# Editing a minibinder against a universal stress protein

The target, a universal stress protein from Kytococcus sedentarius: MGPVSSLLFVLDAAPGHHVAREYVVDLAVHRGATVHLLYVALESTRTTPMAVNPDQRRRRAEEARAAMADEVTRLDELGVTEVQTHLRAGDTASHVLGLADELGVDLIIIGDQADSRLLRALIGERPATRLARRSPCSVLVAKEGIR

The starting design, an 82-residue minibinder: PTLEEIKEELERELRKEGLKFKPKLTENVLAIAYEKDGVHYPPLVISLKTDDPEPPEYRVAEIKSPTKEKARGIADFFASLQ

Here is the predicted structure of the unmutated complex.
Amino acid sequence: MGPVSSLLFVLDAAPGHHVAREYVVDLAVHRGATVHLLYVALESTRTTPMAVNPDQRRRRAEEARAAMADEVTRLDELGVTEVQTHLRAGDTASHVLGLADELGVDLIIIGDQADSRLLRALIGERPATRLARRSPCSVLVAKEGIR
Amino acid sequence: PTLEEIKEELERELRKEGLKFKPKLTENVLAIAYEKDGVHYPPLVISLKTDDPEPPEYRVAEIKSPTKEKARGIADFFASLQ
């Protein structure tokens, strides 16, 4: 087995995931990696009250399910037919890192969007994360392409 | 430009900056790890898009891992299928 036998493709509402998808397709179709897809619903507790309105919670859940379904369809069109899906809302870092550890994935794949919230959550800015003994999963950060 | 031309240009720029680097080039992938003064940067993986665009298009990724050895291994993995 190569160094990547399973991966976690992390999405949110931000645009630009198409570049990251290309790496997921390569690993799954050409190298046999198992694909887990995680959608993390946007949560901001600082400027927008989360889940204070039950109707808003339901709407956000519907939007997340629709976005997840669209991505599954897109991956299937590109040849990635065995995708396990995971939908979470809440603290991004807890869900991404916890699921990556629970599933034992070898690589987390994200896009490098203007919204760096996912990047901060995964990589951290604290000195202790450099030497974390919890063995944070490797992260592939997909960048805008070169022409 | 071709991946070989991109590699040559990157090597030229890295030498000008005094960086140490270790490239691995295949037909469609350039993986490059580099460092300066003991600081290791995330390796880059530059891949030719195979849908034959005109002009050629490349996708770029950084690999960030708990250790430099793991990051290099994953970057080299992308460069191991030709």
């Amino acid at each position: 087995m190569g160094p990547v036998s399973s991966l976690l493709f992390v999405l949110d509402a931000a645009p630009g995931h198409h570049v990251a998808r290309e790496y997921v397709v390569d690993l799954a179709v050409h190298r046999g990696a198992t694909v887990h897809l995680l959608y993390v619903a946007l949560e901001s507790t600082r400027t927008t009250p989360m889940a204070v309105n039950p109707d808003q919670r339901r709407r956000r859940a519907e939007e997340a399910r629709a976005a997840m379904a669209d991505e599954v369809t897109r991956l299937d069109e590109l040849g990635v037919t065995e995708v396990q899906t995971h939908l979470r809302a809440g603290d991004t870092a807890s869900h991404v890192l916890g699921l990556a550890d629970e599933l034992g994935v070898d690589l987390i794949i994200i896009g490098d969007q203007a919204d760096s919230r996912l990047l901060r959550a995964l990589i951290g800015e604290r000195p202790a994360t450099r030497l974390a003994r919890r063995s944070p999963c490797s992260v592939l950060v997909a960048k805008e392409g070169i022409r | 430009p071709t991946l070989e031309e991109i590699k040559e240009e990157l090597e030229r720029e890295l030498r000008k900056e005094g960086l140490k680097f270790k490239p691995k080039l295949t037909e469609n992938v350039l993986a490059i790890a580099y460092e300066k003064d003991g600081v290791h940067y995330p390796p880059l993986v530059i891949s030719l898009k195979t849908d034959d665009p005109e002009p050629p298009e490349y996708r770029v990724a950084e690999i960030k891992s708990p250790t430099k050895e793991k990051a290099r291994g994953i970057a080299d993995f992308f460069a191991s299928l030709q």

The binder's fourth strand pairs with the target strand around V139 and V141, and runs on beside target K143 and I146. Its second helix rests against target Y23, L27 and R31. All structures and binding changes here are computed, reflecting how a structure prediction model rates each interface, and none is measured.

Each variant is built on the reference, the best design so far, and compared with it. Edited residues always belong to the binder.

## R59L/K70A/I74V

Strand residue R59 touches target E22 and Y23. In the second helix, K70 grazes target S138 and I74 contacts target V4. What happens when all three shrink?

Result: The variant is predicted to be strongly deleterious. The binder docks differently, with V74 against target Y23 and L59 pairing with target V139, previously the partner of binder K64. The strand seems to have slipped out of register.

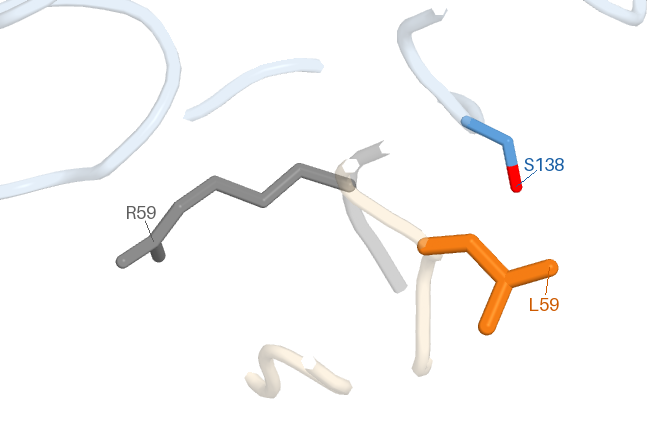
R59L beside target S138, with the old side chain gray, the new one orange and target residues blue, as in all close-ups. Only one of the repeated predictions is pictured each time, with dashes for its possible hydrogen bonds; only those that persist from model to model count as bonds in the text.

## S47K/E62L/S65A

S47 skims target Y23. On the pairing strand, E62 forms a salt bridge with target K143, and S65 hydrogen-bonds to target S138. How does this trio of replacements fare?

Result: It is predicted to impair binding. In a different pose, L62 contacts target L131 and pairs with V139 instead of V141, while K47 and A65 hold no steady contact. Losing two polar links together may loosen the register.

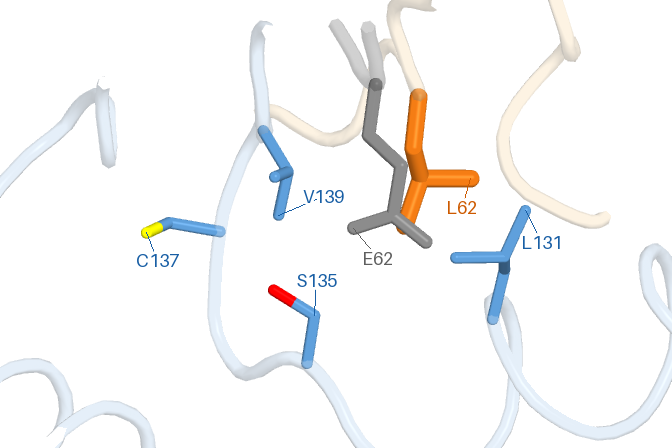
E62L with target L131, S135, C137 and V139.

## P56L/I74A

Loop residue P56 brushes target I146 and R147, and I74 sits against target V4. What comes of a more flexible loop and a shorter helix side chain?

Result: A large loss of binding is predicted, and no reliable pose emerges. Alanine may leave a gap beside the helix, though P56L could also be responsible.

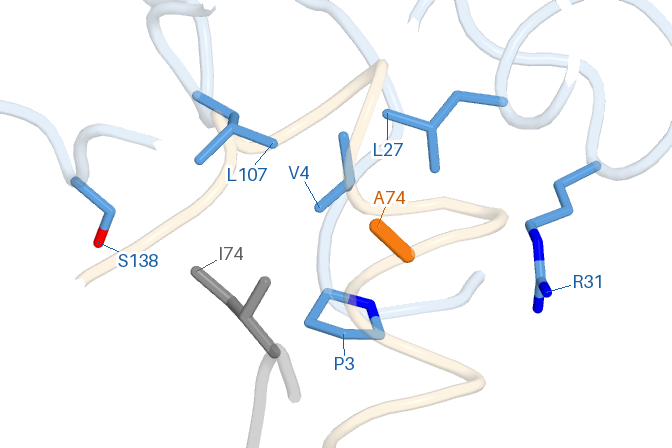
I74A near target V4, L27 and L107.

## R59Y/I63D/F77L

R59 lies against target E22 and Y23, I63 against target L140, and F77 against a patch including target V4, L27 and R31. Does the interface suit these substitutions?

Result: They are predicted to impair binding severely, leaving the docking uncertain. One plausible cost is placing aspartate's charge against a leucine.

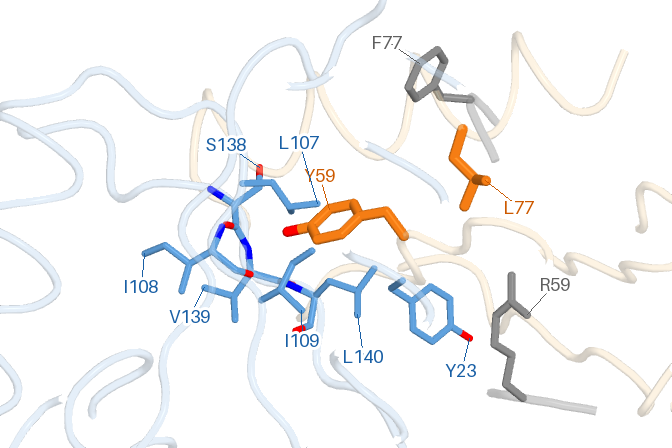
F77L and R59Y, with target Y23, L107 and L140.

## E17R/L81R

E17, in the first helix, has no steady target contact. L81, in the second, only grazes target R31. What do two arginines do here?

Result: This pair is predicted to be beneficial and becomes the reference. R17 hydrogen-bonds to the backbone of target R120 and I123, and R81 forms a salt bridge with target D26. The pose shifts, bringing binder I6, E9 and L10 onto target L119, while binder E57 and Y58 lose contacts with the target's tail.

Arginine's reach and hydrogen-bond donors probably help engage both sides of the site, although neither edit is tested alone.

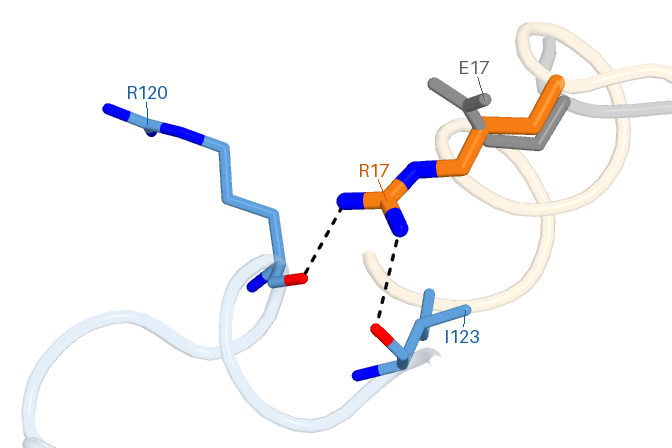
E17R with target R120 and I123.

## K64G/F78Y

K64 contacts target A132 and pairs with target V139 through its backbone. F78 nestles among target Y23, D26, L27 and L140. What follows from removing one side chain and adding a hydroxyl to the other?

Result: Predicted binding falls sharply, with no dependable pose. Glycine can still make backbone hydrogen bonds, but its flexibility may weaken the strand.

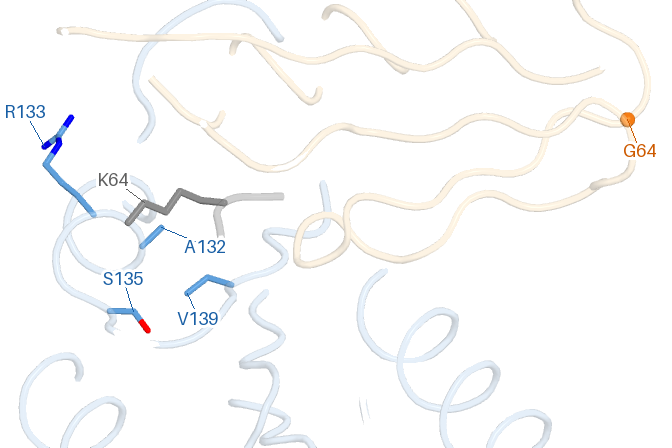
K64G near target A132 and V139.

## E62L/K64G

E62 pairs with target V141 and forms a salt bridge with K143, while K64 pairs with target V139. How does the strand respond to both edits?

Result: The combination is predicted to be highly deleterious, and the binder cannot be placed with confidence. Glycine at 64 is shared with the previous variant, which makes it a suspect.

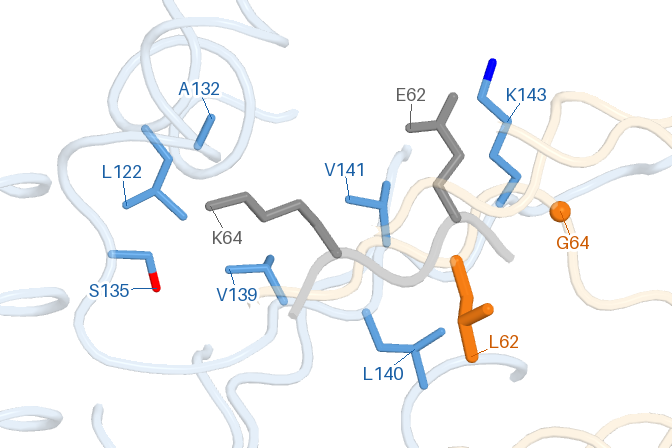
E62L and K64G, with target V139, V141 and K143.

## P43I/E62L

P43, in the third strand, makes no steady target contact, while E62 engages target V141 and K143. What if both become aliphatic?

Result: These edits are predicted to impair binding greatly. I43 gains no lasting contact, L62 only skims target L140 and V141, and the first helix leaves target L119. The strand appears less firmly seated in this combination.

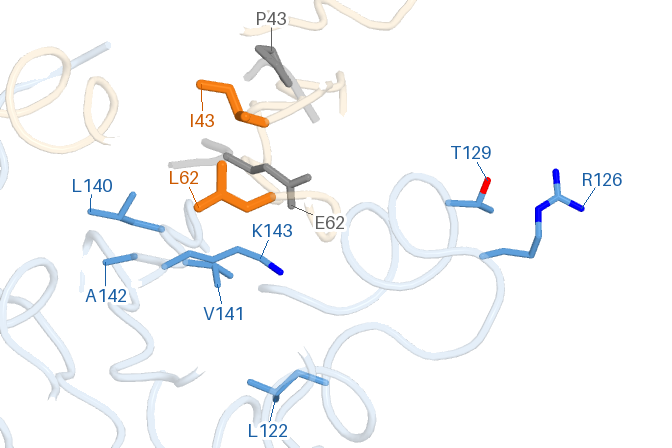
E62L and P43I, with target L122, V141 and K143.

## E13L/R81F

E13, in the first helix, lies against target R120 and I123. R81 has its salt bridge with target D26. Do hydrophobic side chains suit these spots?

Result: A steep drop in binding is predicted. F81 contacts target R31, L13 has no steady partner, and the first helix loses target L119. Both positions face charged neighbors, which may favor polar side chains.

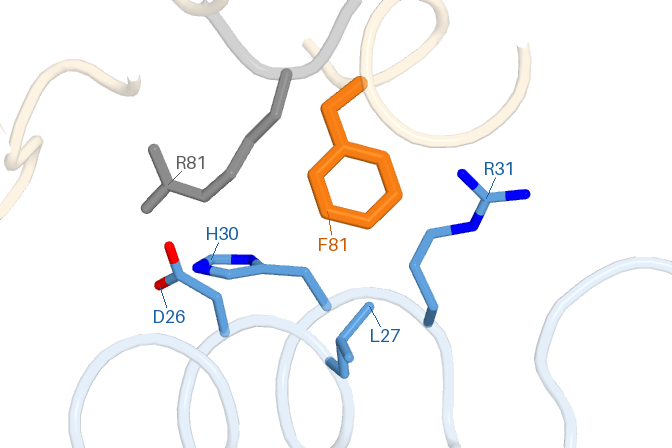
R81F with target D26, H30 and R31.

## D51E/E62L/K70A

Loop residue D51 has no steady target contact, E62 forms its salt bridge with target K143, and K70 just reaches target S138. What is the joint effect of editing them?

Result: The variant is predicted to be very deleterious and has no trustworthy pose. Two of these residues contribute little direct contact, so the contacts leave the size of the loss unexplained.

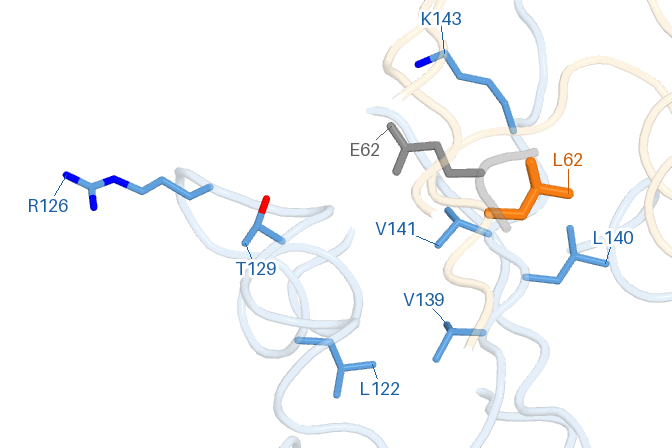
E62L near target V141 and K143.

## K70Y/F77D

K70 brushes target S138, and F77 now covers target D26, L27 and R31. What happens when the second helix gains a ring at one position and trades a ring for an acid at another?

Result: Binding is predicted to suffer badly. Y70 still only brushes target S138, D77 contacts target P3 and R31, and the first helix leaves target L119. Aspartate probably covers target L27 poorly and may be repelled by D26.

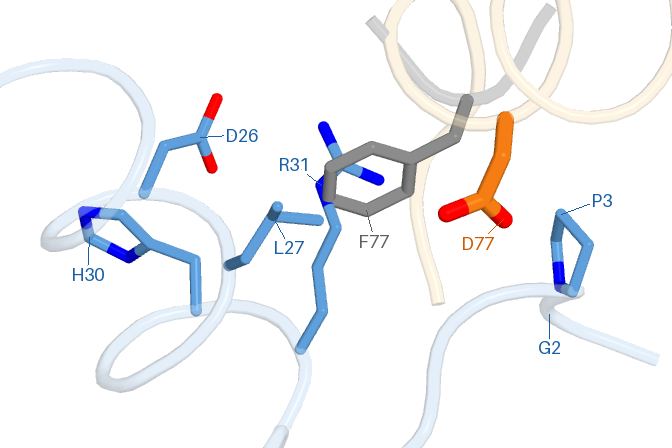
F77D with target P3, D26, L27 and R31.

## V60L/I63F

V60 fits against target L122, K143 and I146, and I63 against target L140. How do larger hydrophobic residues fare on the strand?

Result: They are predicted to be strongly deleterious, with no convincing pose. Valine and isoleucine branch near the backbone and favor strands, so both shape and size may matter here.

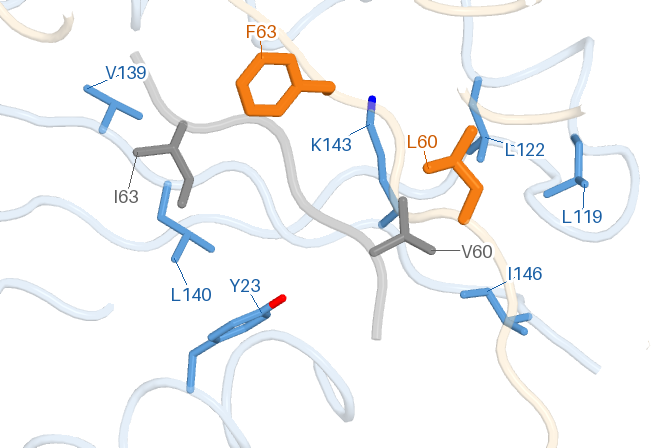
V60L and I63F, with target L122, L140 and I146.

## L10E/E13L/I63A

L10 contacts target L119 and I123, E13 contacts target R120 and I123, and I63 contacts target L140. What comes of swapping the helix residues while trimming the strand residue?

Result: A major impairment is predicted, and the pose is unresolved. Glutamate would put charge against a greasy patch, and alanine would cover less of target L140. Either could contribute.

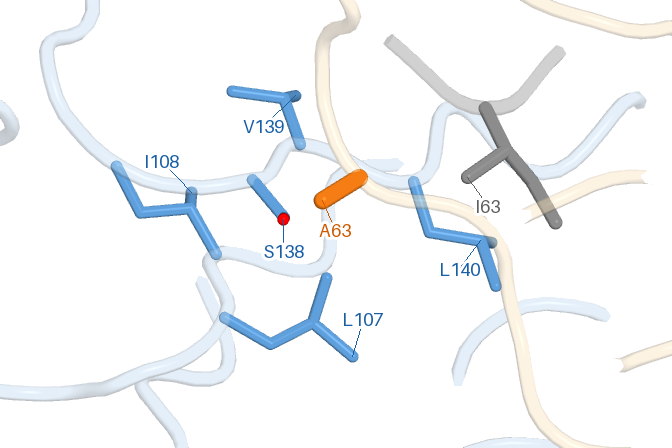
I63A near target L107 and L140.

## I63K/S65H

I63 rests on target L140, while S65 hydrogen-bonds to target S138. Can lysine and histidine fill these roles?

Result: The pair is predicted to impair binding heavily, and no reliable docking is found. Lysine brings charge to a nonpolar contact, and histidine may be too bulky for serine's place.

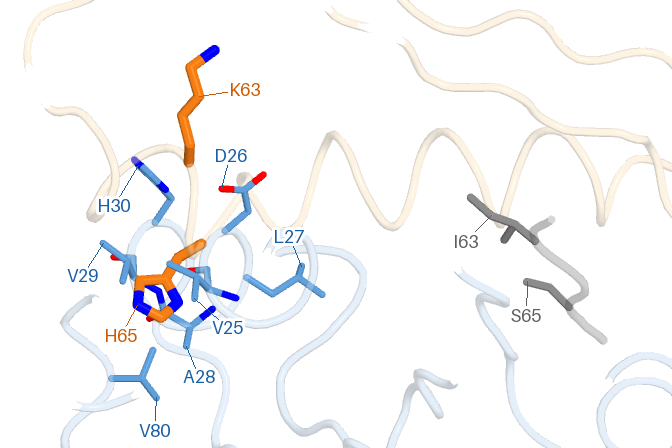
I63K and S65H, shown with target D26, L27 and H30.

## E13W/L44W

E13 touches target R120 and I123, and L44, in the third strand, touches target L122. What do two tryptophans bring?

Result: Their predicted effect is highly deleterious. Neither holds a steady target contact, and the shifted first helix loses target L119. The rings may be too large for this arrangement.

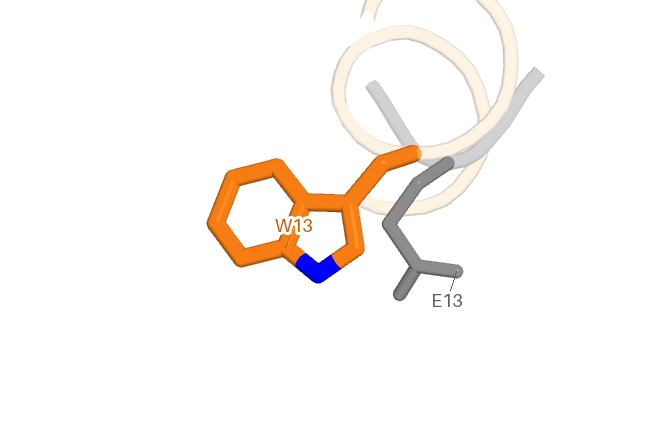
E13W, with no target residue near enough to draw.

## E62D/K70R

E62 reaches target K143, and K70 grazes target S138. What is the effect of two edits that preserve charge?

Result: The variant is predicted to be severely deleterious, without a dependable pose. Aspartate is a poor strand former, which may matter more than keeping the charge, though K70R cannot be cleared.

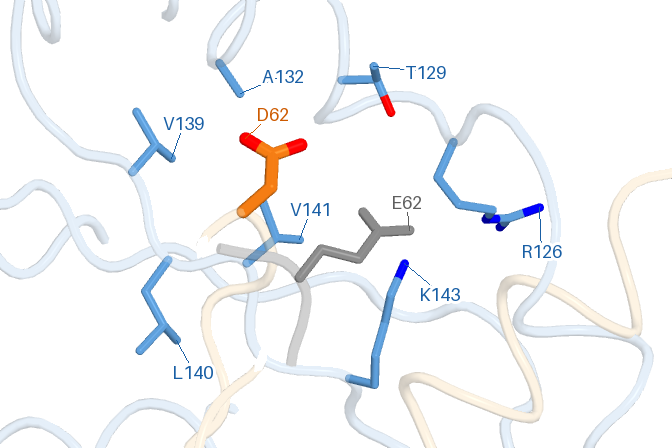
E62D near target V141 and K143.

## E9W/S65D/K70N

E9 lies against target L119, S65 hydrogen-bonds to target S138, and K70 lightly touches that same serine. How do a ring, an acid and an amide compare?

Result: Predicted binding is much poorer, and the binder's position is uncertain. Tryptophan could crowd the first helix's contact, or aspartate could disturb the strand's end.

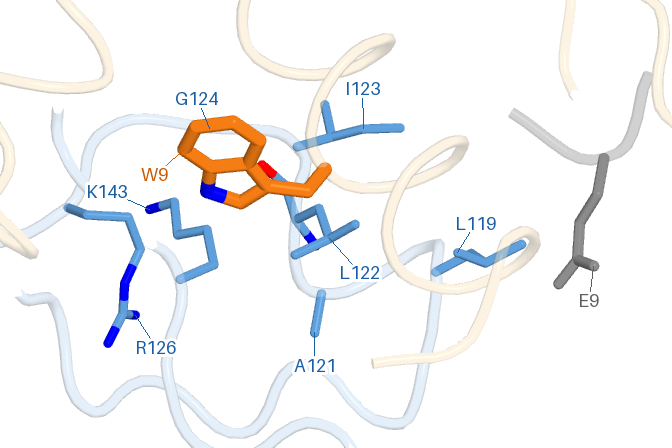
E9W near target L119, L122 and I123.

## P43I/E62L/F78Y

P43 has no steady target contact, E62 engages target V141 and K143, and F78 sits among target Y23, D26, L27 and L140. What happens when these previously tried edits meet?

Result: Together they are predicted to improve binding, and all three enter the reference. Y78 keeps the ring's contacts and adds a hydrogen bond to the backbone of target Y23. L62 loses the salt bridge but still pairs with target V141 and touches K143, while I43 has no steady target contact. Elsewhere, binder I6 and I46 gain target I146 and binder H40 gains target R133, as contacts with target G124 are lost.

P43I/E62L alone is predicted to be strongly deleterious on the same reference, so F78Y makes the difference in this background, plausibly by anchoring the helix. It brings no such rescue alongside K64G.

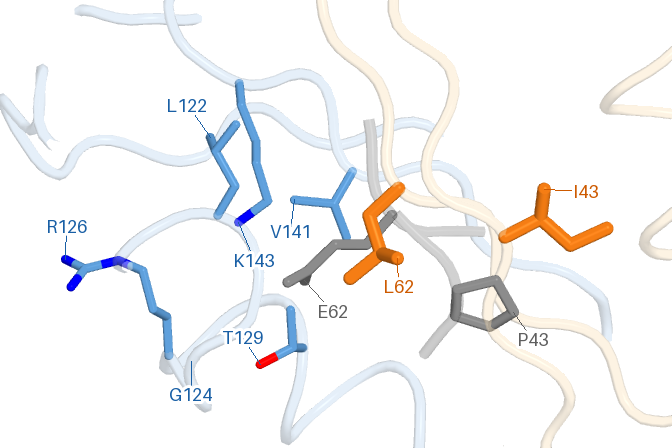
E62L and P43I, with target L122, V141 and K143.

## K64G/K70A/R81L

K64 contacts target A132 and pairs with V139, K70 skims target S138, and R81 now hydrogen-bonds to target H30. What follows from replacing three basic residues?

Result: The edits are predicted to impair binding drastically, with no credible pose. A more flexible strand and the loss of arginine's hydrogen bond are both possible causes.

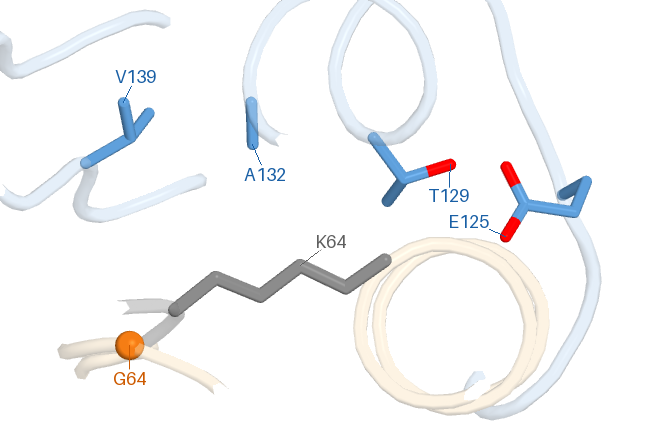
K64G near target A132 and V139.

## The final design

The best design overall carries E17R/P43I/E62L/F78Y/L81R: PTLEEIKEELERELRKRGLKFKPKLTENVLAIAYEKDGVHYPILVISLKTDDPEPPEYRVALIKSPTKEKARGIADFYASRQ

It is predicted to bind far better than the starting design, and its modelled interface is confident.

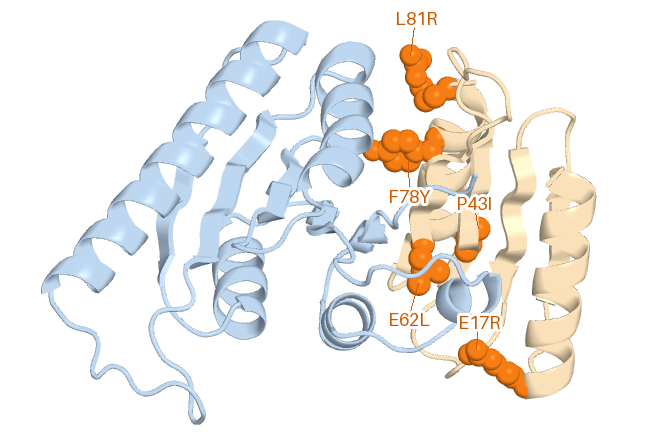
The final complex, with the target pale blue, the binder pale orange and the changed side chains as orange spheres.

## What this target wants

The predictions favor a paired strand flanked by two helices. Binder Y58, V60, L62 and K64 make backbone hydrogen bonds to target I146, K143, V141 and V139. They favor compact, branched hydrophobic residues at 60 and 63, and serine at 65 facing target S138. Leucine at 62 appears in a predicted gain only alongside I43 and Y78.

On the second helix, the favored residues are phenylalanine at 77 over target L27, tyrosine at 78 bonding to target Y23, and arginine at 81 near target D26 and H30. On the first, nonpolar I6, L10 and L14 cover target L119 and I123, while E13 and R17 meet target R120. Binder R59 adds salt bridges to target E22 and D26.

The predictions disfavor glycine at 64, aspartate along the pairing strand, charge at 10, 63 or 77, and tryptophan at 9, 13 or 44. Every variant combines edits, so these preferences are inferences that may depend on the surrounding sequence.